# Mutating a minibinder against holo-[acyl-carrier-protein] synthase

The target was holo-[acyl-carrier-protein] synthase from Nitrospirota, an enzyme that attaches phosphopantetheine to acyl carrier protein.

Target sequence, possibly a single domain: MVLHQGIDIVNIPKFTEFCVRHAAAMDDIFTANEIASSKEYRRSADRLAGRFAAKEACLKALGIGFTGSSAFGVLKQVEIKNKPSGKPEITLHGFVMSVCKRKNINGFNVSISHSGDYAVSMVTLTEE

Starting binder, a helical protein of 63 residues: MSRRLRRKVFRLLSRIMPGDMEDQLFEAMDLVYRNKEGEISEEELEREVEELRRRFEEEVRRR

Modelled complex:
């Protein structure tokens, strides 16, 4: 068993300012479900920044850079949802999912935490 | 954005993201969207990306 790990920290105000300035980026980075579910959360900016951190942590764990025709569409392929308990979970799509299949990666674990102005996420991927 | 410029931009972003240089990442992202939104031309985007690349390389050397 091989573990692939990634960690990322995001300044919430800086990320939020970017999203306000460039509203079109939201659709490139996030799925419609991620946007809608984040708006239902009391601290929606925190949730979006945490999901952004998780997406980046996942790409770091896989060693994947930015590709394709959209500026940040690869981030959208790493979808973050929350179980009823509040626990985050990862669903992969497209190119990112195909990379995982080629590398025999079938375990996906994510944790997200917030403190002050920062969101942090750790992603652990299990290769068998 | 032309294919050539897109490749240059995406290559730089792919180096910045794993390097944990959050400020450079947001600066690069901002440049991309300013070009997409028509605020800066492809020529200006290329110049700004090259300048960001030089600053990024200098920061990497300091580590």
């Amino acid at each position: 068993m091989v573990l692939h790990q990634g960690i990322d920290i995001v300044n919430i105000p800086k990320f939020t300012e970017f999203c306000v300035r460039h509203a079109a980026a939201m659709d490139d980075i996030f799925t419609a479900n991620e946007i809608a579910s984040s708006k239902e959360y009391r601290r929606s900016a925190d949730r979006l920044a945490g999901r952004f951190a998780a997406k980046e942590a996942c790409l770091k764990a896989l060693g994947i850079g930015f590709t394709g025709s959209s500026a940040f569409g690869v981030l959208k392929q790493v979808e973050i949802k929350n179980k009823p308990s509040g626990k985050p979970e990862i669903t992969l799509h497209g190119f990112v999912m195909s990379v995982c299949k080629r590398k025999n990666i079938n375990g996906f674990n994510v944790s997200i935490s917030h403190s002050g102005d920062y969101a942090v996420s750790m992603v652990t991927l299990t290769e068998e | 954005m032309s294919r050539r410029l897109r490749r240059k931009v995406f290559r730089l972003l792919s180096r910045i993201m794993p390097g944990d240089m959050e400020d450079q990442l947001f600066e690069a992202m901002d440049l991309v969207y300013r070009n997409k939104e028509g605020e800066i031309s492809e020529e200006e985007l290329e110049r700004e990306v090259e300048e960001l690349r030089r600053r990024f390389e200098e920061e990497v050397r300091r580590r």

The target's site combined a hydrophobic surface (Phe15, Phe18, Phe52, Leu59, Phe66 and Phe72), a glycine-rich loop from Gly63 to Phe72, and charged residues including Lys14, Arg21, Asp28 and Lys60. The binder's first helix lay along the loop, and its second crossed the phenylalanines.

All structures and effects described here were computed, with predicted binding judged at the interface, and none was measured. Each trial mutated the current lead, initially the starting binder.

## Trial 1: Glu37Asp

With Glu37Asp in place, the target was predicted to be engaged less well than by the current lead. The binder's Glu37, on the second helix, had hydrogen-bonded to and packed against target His22. Aspartate only grazed that ring, probably because it is a methylene shorter.

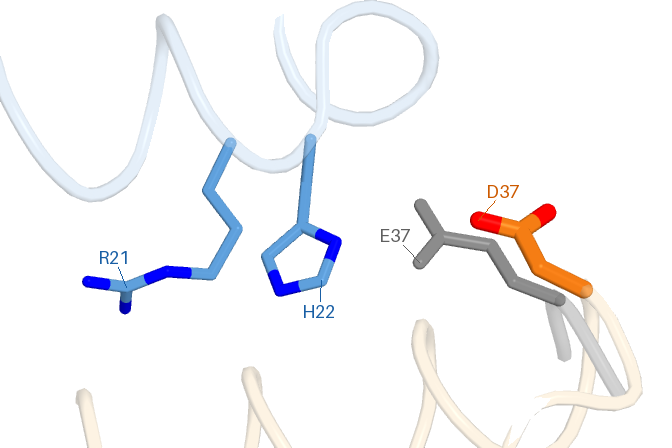
Glu37Asp near target Arg21 and His22, with the old side chain gray, the new one orange and target residues blue. Throughout, dashed lines are the polar contacts of just the one model drawn; the description keeps to bonds found in a majority of the models.

## Trial 2: Gln24Lys

Per the model, binding after Gln24Lys moved neither up nor down. Neither side chain made steady contact with the target from this second-helix position, so the added charge apparently had no partner.

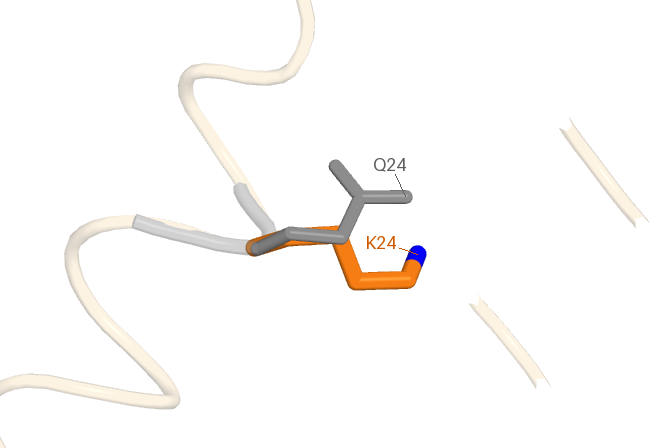
Gln24Lys, with no target residue close enough to be drawn.

## Trial 3: Lys36Arg

Our model estimated that Lys36Arg left binding essentially unchanged. Arginine preserved lysine's salt bridge from the second helix to target Asp28, suggesting that either cation served.

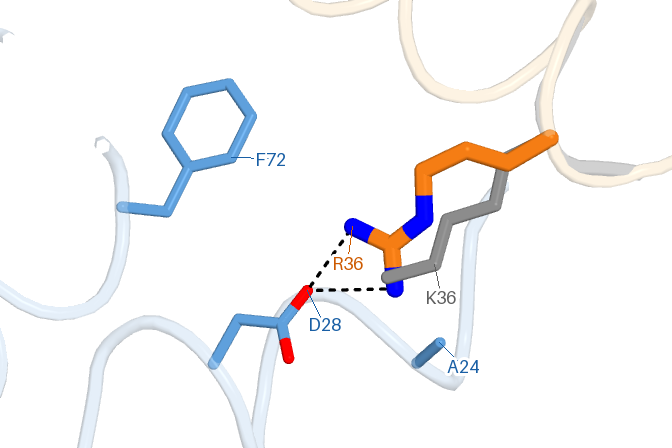
Lys36Arg with target Ala24, Asp28 and Phe72.

## Trial 4: Leu13Gly and Asp30Glu

With Leu13Gly and Asp30Glu in place, predicted engagement fell below the current lead's. Glycine gave up leucine's packing on target Phe66 and Phe72, and neighbouring binder Ser14 lost its hydrogen bond to the Phe66 backbone. Glu30 kept aspartate's bonds to target Arg21 and His22 and added packing on Phe18 and His22. Glycine, which also destabilizes helices, was the likelier cause, although neither mutation was tried alone.

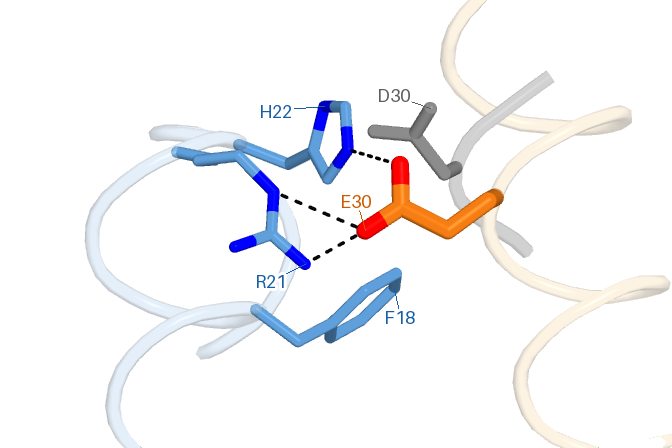
Asp30Glu with target Phe18, Arg21 and His22.

## Trial 5: Met17Trp and Met29Phe

Modelled binding moved downward after Met17Trp and Met29Phe. The binder's Met17 had rested on target Leu59, Lys60 and Phe66, whereas tryptophan retained only Lys60, and binder Ser14 again lost its hydrogen bond. Phe29 kept methionine's packing on target Phe18, Phe52 and Phe72, adding Phe66 and Leu75. Rigid rings may have fitted less well than flexible methionines, but their effects were not separated.

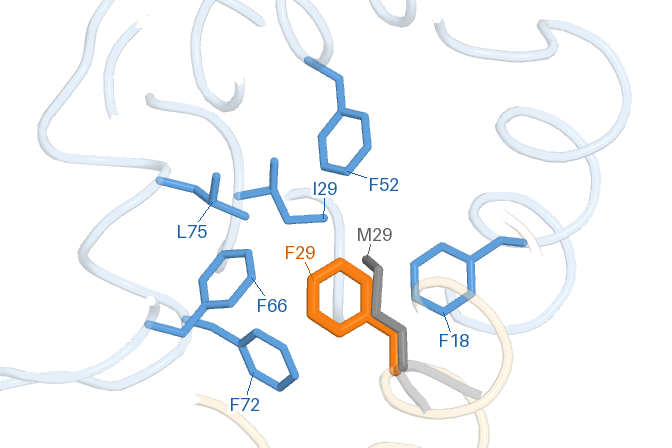
Met29Phe among target Phe18, Ile29, Phe52, Phe66, Phe72 and Leu75.

## Trial 6: Ser14Leu

Our model estimated that Ser14Leu diminished binding. Serine's hydroxyl had linked the first helix to the backbone of target Phe66. Leucine, unable to make that bond, leaned on target Gly65, while binder Met17 lost contact with target Leu59. A small polar group seemed to suit this exposed backbone better.

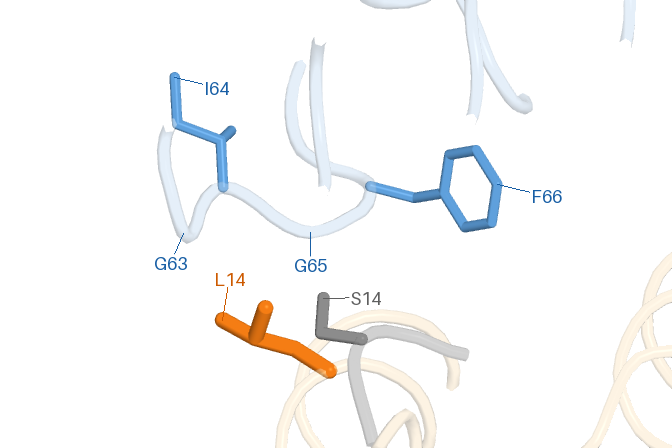
Ser14Leu beside target Gly63, Ile64, Gly65 and Phe66.

## Trial 7: Phe10Asp and Val60Ile

With Phe10Asp and Val60Ile in place, the target was predicted to be engaged about as well as before. The binder's Phe10 had spread across the target loop from Phe66 to Ala71, while aspartate touched only Phe66. Position 60, on the binder's third helix, made no steady contact in either form. The ring's extensive packing apparently contributed little net benefit.

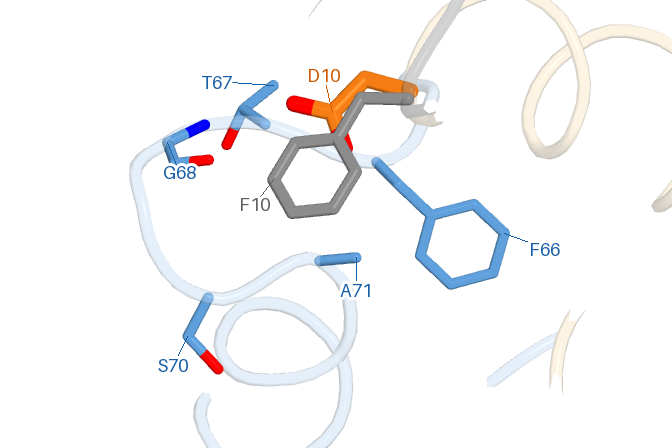
Phe10Asp against target Phe66, Thr67, Gly68, Ser70 and Ala71.

## Trial 8: Arg6Tyr

Per the model, binding after Arg6Tyr stayed level with the current lead. Arginine, early in the first helix, had only brushed target Gly68 and Ser69, whereas tyrosine hydrogen-bonded to the Gly68 backbone. The contacts did not explain why this brought no gain.

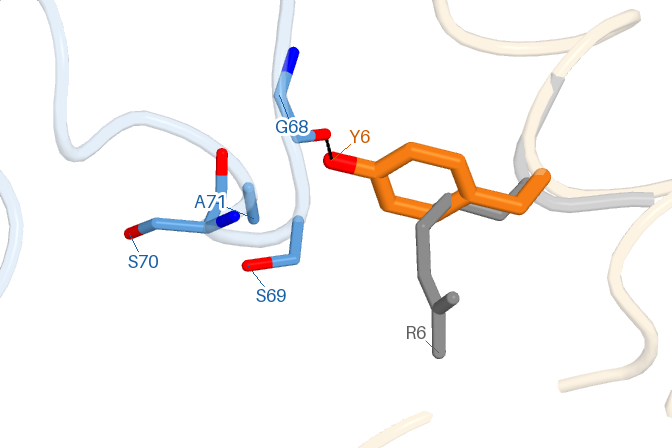
Arg6Tyr near target Gly68, Ser69, Ser70 and Ala71.

## Trial 9: Leu13Met and Arg34Met

Our model estimated that Leu13Met with Arg34Met made no appreciable difference to binding. The binder's Met13 covered target Phe66 and Phe72 as leucine had, consistent with their similar size and hydrophobicity. Position 34 skimmed target His22 before and after.

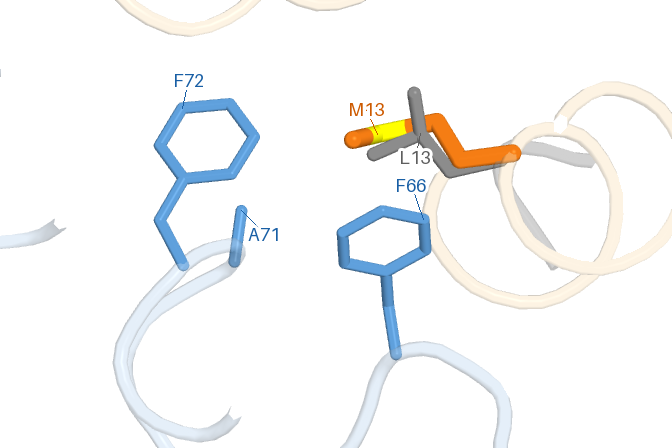
Leu13Met with target Phe66, Ala71 and Phe72.

## Trial 10: Tyr33Ala

With Tyr33Ala in place, predicted engagement roughly matched the current lead's. Tyrosine, on the second helix, had packed against target Phe18, His22, Ala25, Asp28 and Phe72 and hydrogen-bonded to Asp28. Alanine kept only Phe18 and His22. The bulky, polar ring may therefore have cost about as much as it contributed.

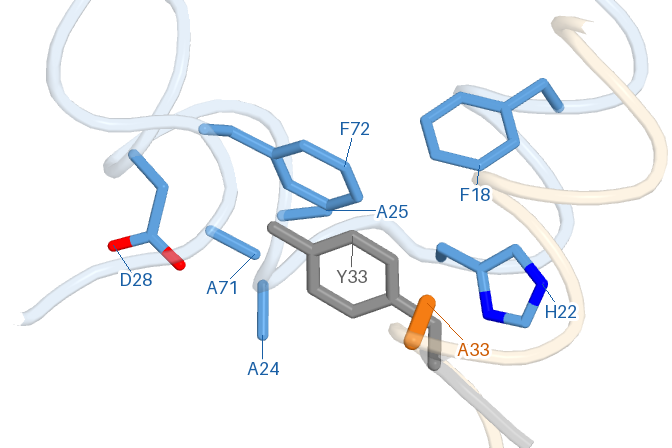
Tyr33Ala amid target Phe18, His22, Ala24, Ala25, Asp28 and Phe72.

## Trial 11: Arg34Met

Modelled binding neither rose nor fell after Arg34Met alone. Both side chains remained at the fringe of target His22, which suggested that Leu13Met had also been neutral in trial 9. No mutation had yet been carried forward.

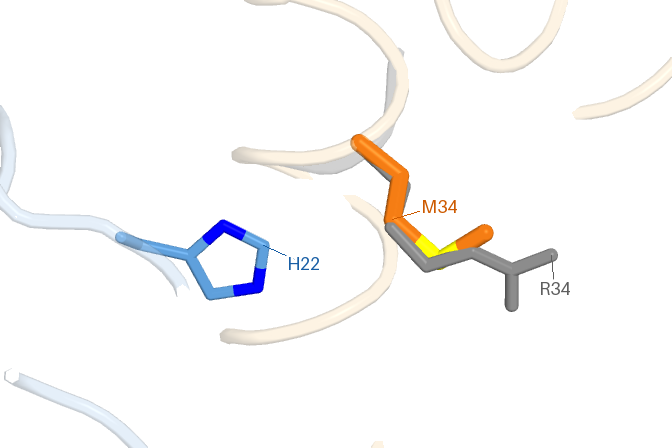
Arg34Met beside target His22.

## Trial 12: Phe10Gln

Our model estimated that Phe10Gln boosted binding, and this variant became the current lead. Glutamine retained packing on target Phe66, Thr67 and Ala71 and added hydrogen bonds to the backbone of Thr67, Gly68 and Ser70. Binder Arg6 also gained bonds to the loop's backbone. A long, neutral amide can donate and accept hydrogen bonds, plausibly satisfying the loop as neither phenylalanine nor the shorter, charged aspartate could.

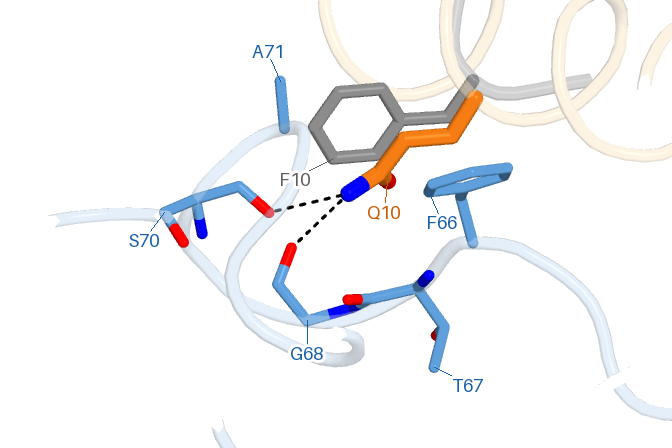
Phe10Gln against target Phe66, Thr67, Gly68, Ser70 and Ala71.

## Trial 13: Leu25Ile and Arg34Glu

With Leu25Ile and Arg34Glu in place, the target was predicted to be engaged less well than by the current lead. The β-branched isoleucine lost leucine's packing on target Phe52, and binder Gln10 lost its bond to target Thr67. Glu34 removed a like-charge pairing with target Arg21 but formed no salt bridge. Since position 34 had tolerated methionine, the lost packing was the more plausible cause, though unproven.

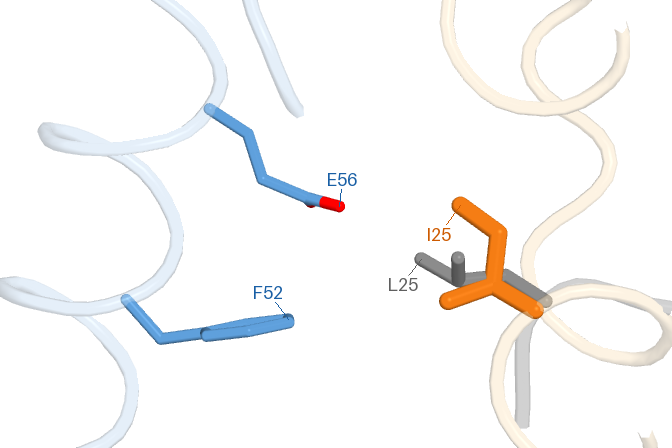
Leu25Ile near target Phe52 and Glu56.

## Trial 14: Tyr33Met

Per the model, binding after Tyr33Met moved upward, and the mutation joined Gln10 in the current lead. Methionine gave up tyrosine's contacts with target Asp28 but packed on Phe18, His22, Ala24, Ala25 and Phe72, while binder Val32 gained contact with target Ala71. A flexible, nonpolar chain probably filled this space more comfortably than tyrosine and more fully than alanine.

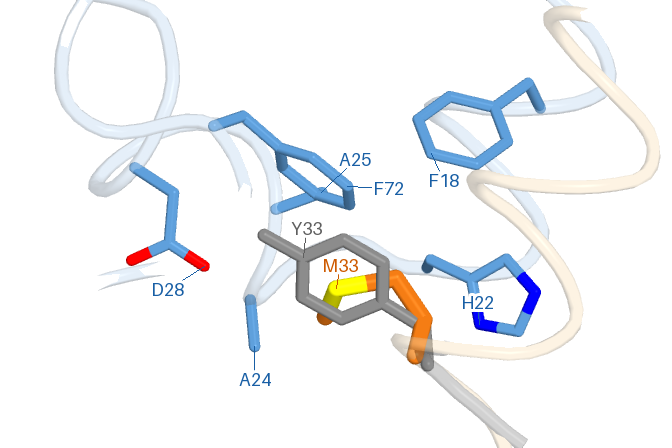
Tyr33Met amid target Phe18, His22, Ala24, Ala25, Asp28 and Phe72.

## Trial 15: Asp20Val and Asp23Glu

Our model estimated that Asp20Val with Asp23Glu weakened binding, so neither was kept. In the loop between the binder's first two helices, valine abolished a salt bridge to target Lys60, although it also relieved a like-charge approach to target Asp8. Glu23 preserved the bridge to target Lys14. Losing the Lys60 bridge may have been decisive, but binder Gln10 also lost its bond to target Thr67.

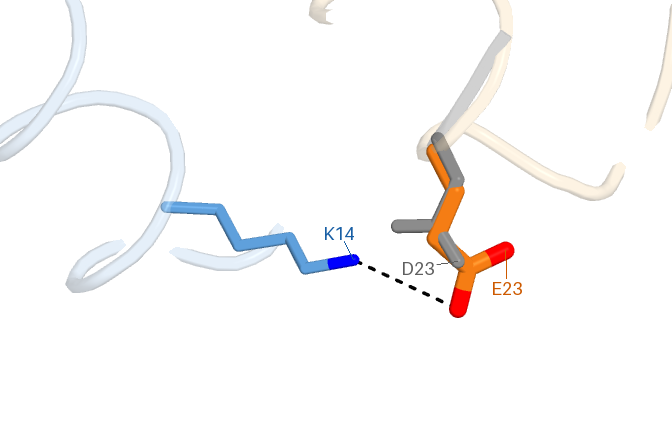
Asp23Glu with target Lys14.

## Trial 16: Leu13Met and Asp23Trp

With Leu13Met and Asp23Trp in place, predicted engagement dropped below the current lead's. The binder's Met13 kept target Phe66 and added Phe72. Tryptophan exchanged aspartate's salt bridge with target Lys14 for packing on Asn11 and Lys14, and binder Leu25 shifted from target Phe52 to Phe66. Because Leu13Met had appeared harmless earlier, the loss of the acid was the likelier explanation.

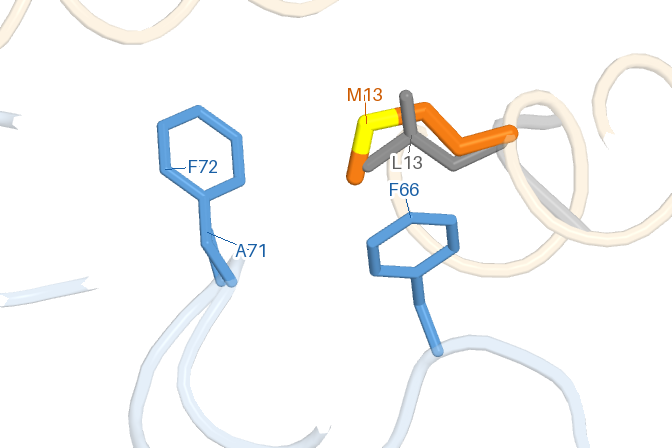
Leu13Met with target Phe66, Ala71 and Phe72.

## Trial 17: Arg6Leu and Pro18Tyr

Modelled binding rose after Arg6Leu and Pro18Tyr, and both were carried forward. Leucine surrendered arginine's hydrogen bond to target Gly68 but packed along Ser69, Ser70 and Ala71. At the end of the binder's first helix, proline had scarcely reached target Lys60. Tyrosine packed on target Lys60, Gly63 and Ile64 and hydrogen-bonded to the backbone of Leu59 and Ile64. This new foothold offered an attractive explanation, but neither mutation was isolated.

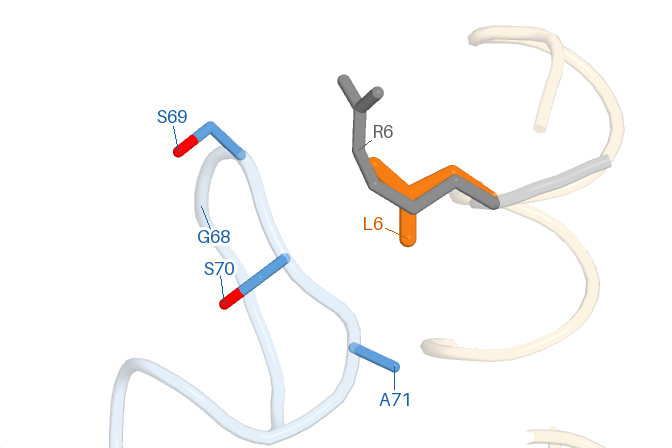
Arg6Leu near target Gly68, Ser69, Ser70 and Ala71.

## The resulting design

The best design carried Arg6Leu, Phe10Gln, Pro18Tyr and Tyr33Met. It was predicted to bind far better than the starting binder, with a confidently modelled interface.

Its sequence: MSRRLLRKVQRLLSRIMYGDMEDQLFEAMDLVMRNKEGEISEEELEREVEELRRRFEEEVRRR

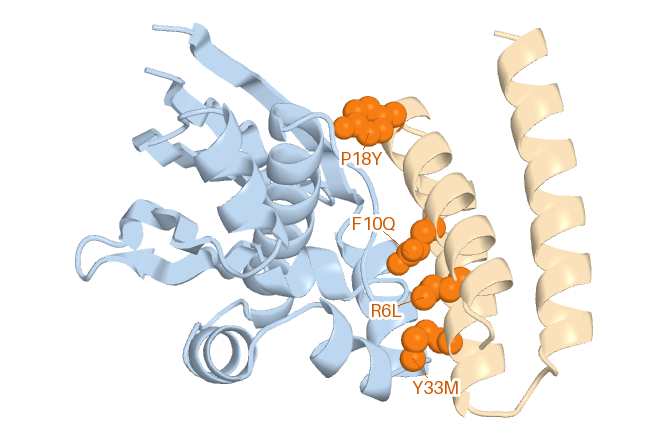
The whole complex, with the target pale blue, the binder pale orange and side chains that differ from the start as orange spheres.

## What the target wants from a binder

Along the target's glycine-rich loop, the predictions favored side chains that hydrogen-bond to backbone: glutamine at binder position 10 and serine at 14. Tyrosine at 18 and leucine at 6 flanked them, although these were supported only as a pair.

Over the target's hydrophobic surface, the predictions favored aliphatic side chains: leucine or methionine at binder position 13, leucine at 25, and methionine at 17, 29 and 33. Around this core, they favored keeping binder Asp20, Asp23 and Asp30 opposite target Lys60, Lys14 and Arg21, a cation at binder position 36 for target Asp28, and a full-length glutamate at 37 for target His22. Binder positions 24, 34 and 60 appeared to contribute little.

The clearest changes to avoid were leucine at binder position 14 and aspartate at 37. Paired mutations argued more tentatively against glycine at 13, larger rings at 17 and 29, β-branching at 25, and removing the acids at 20 and 23.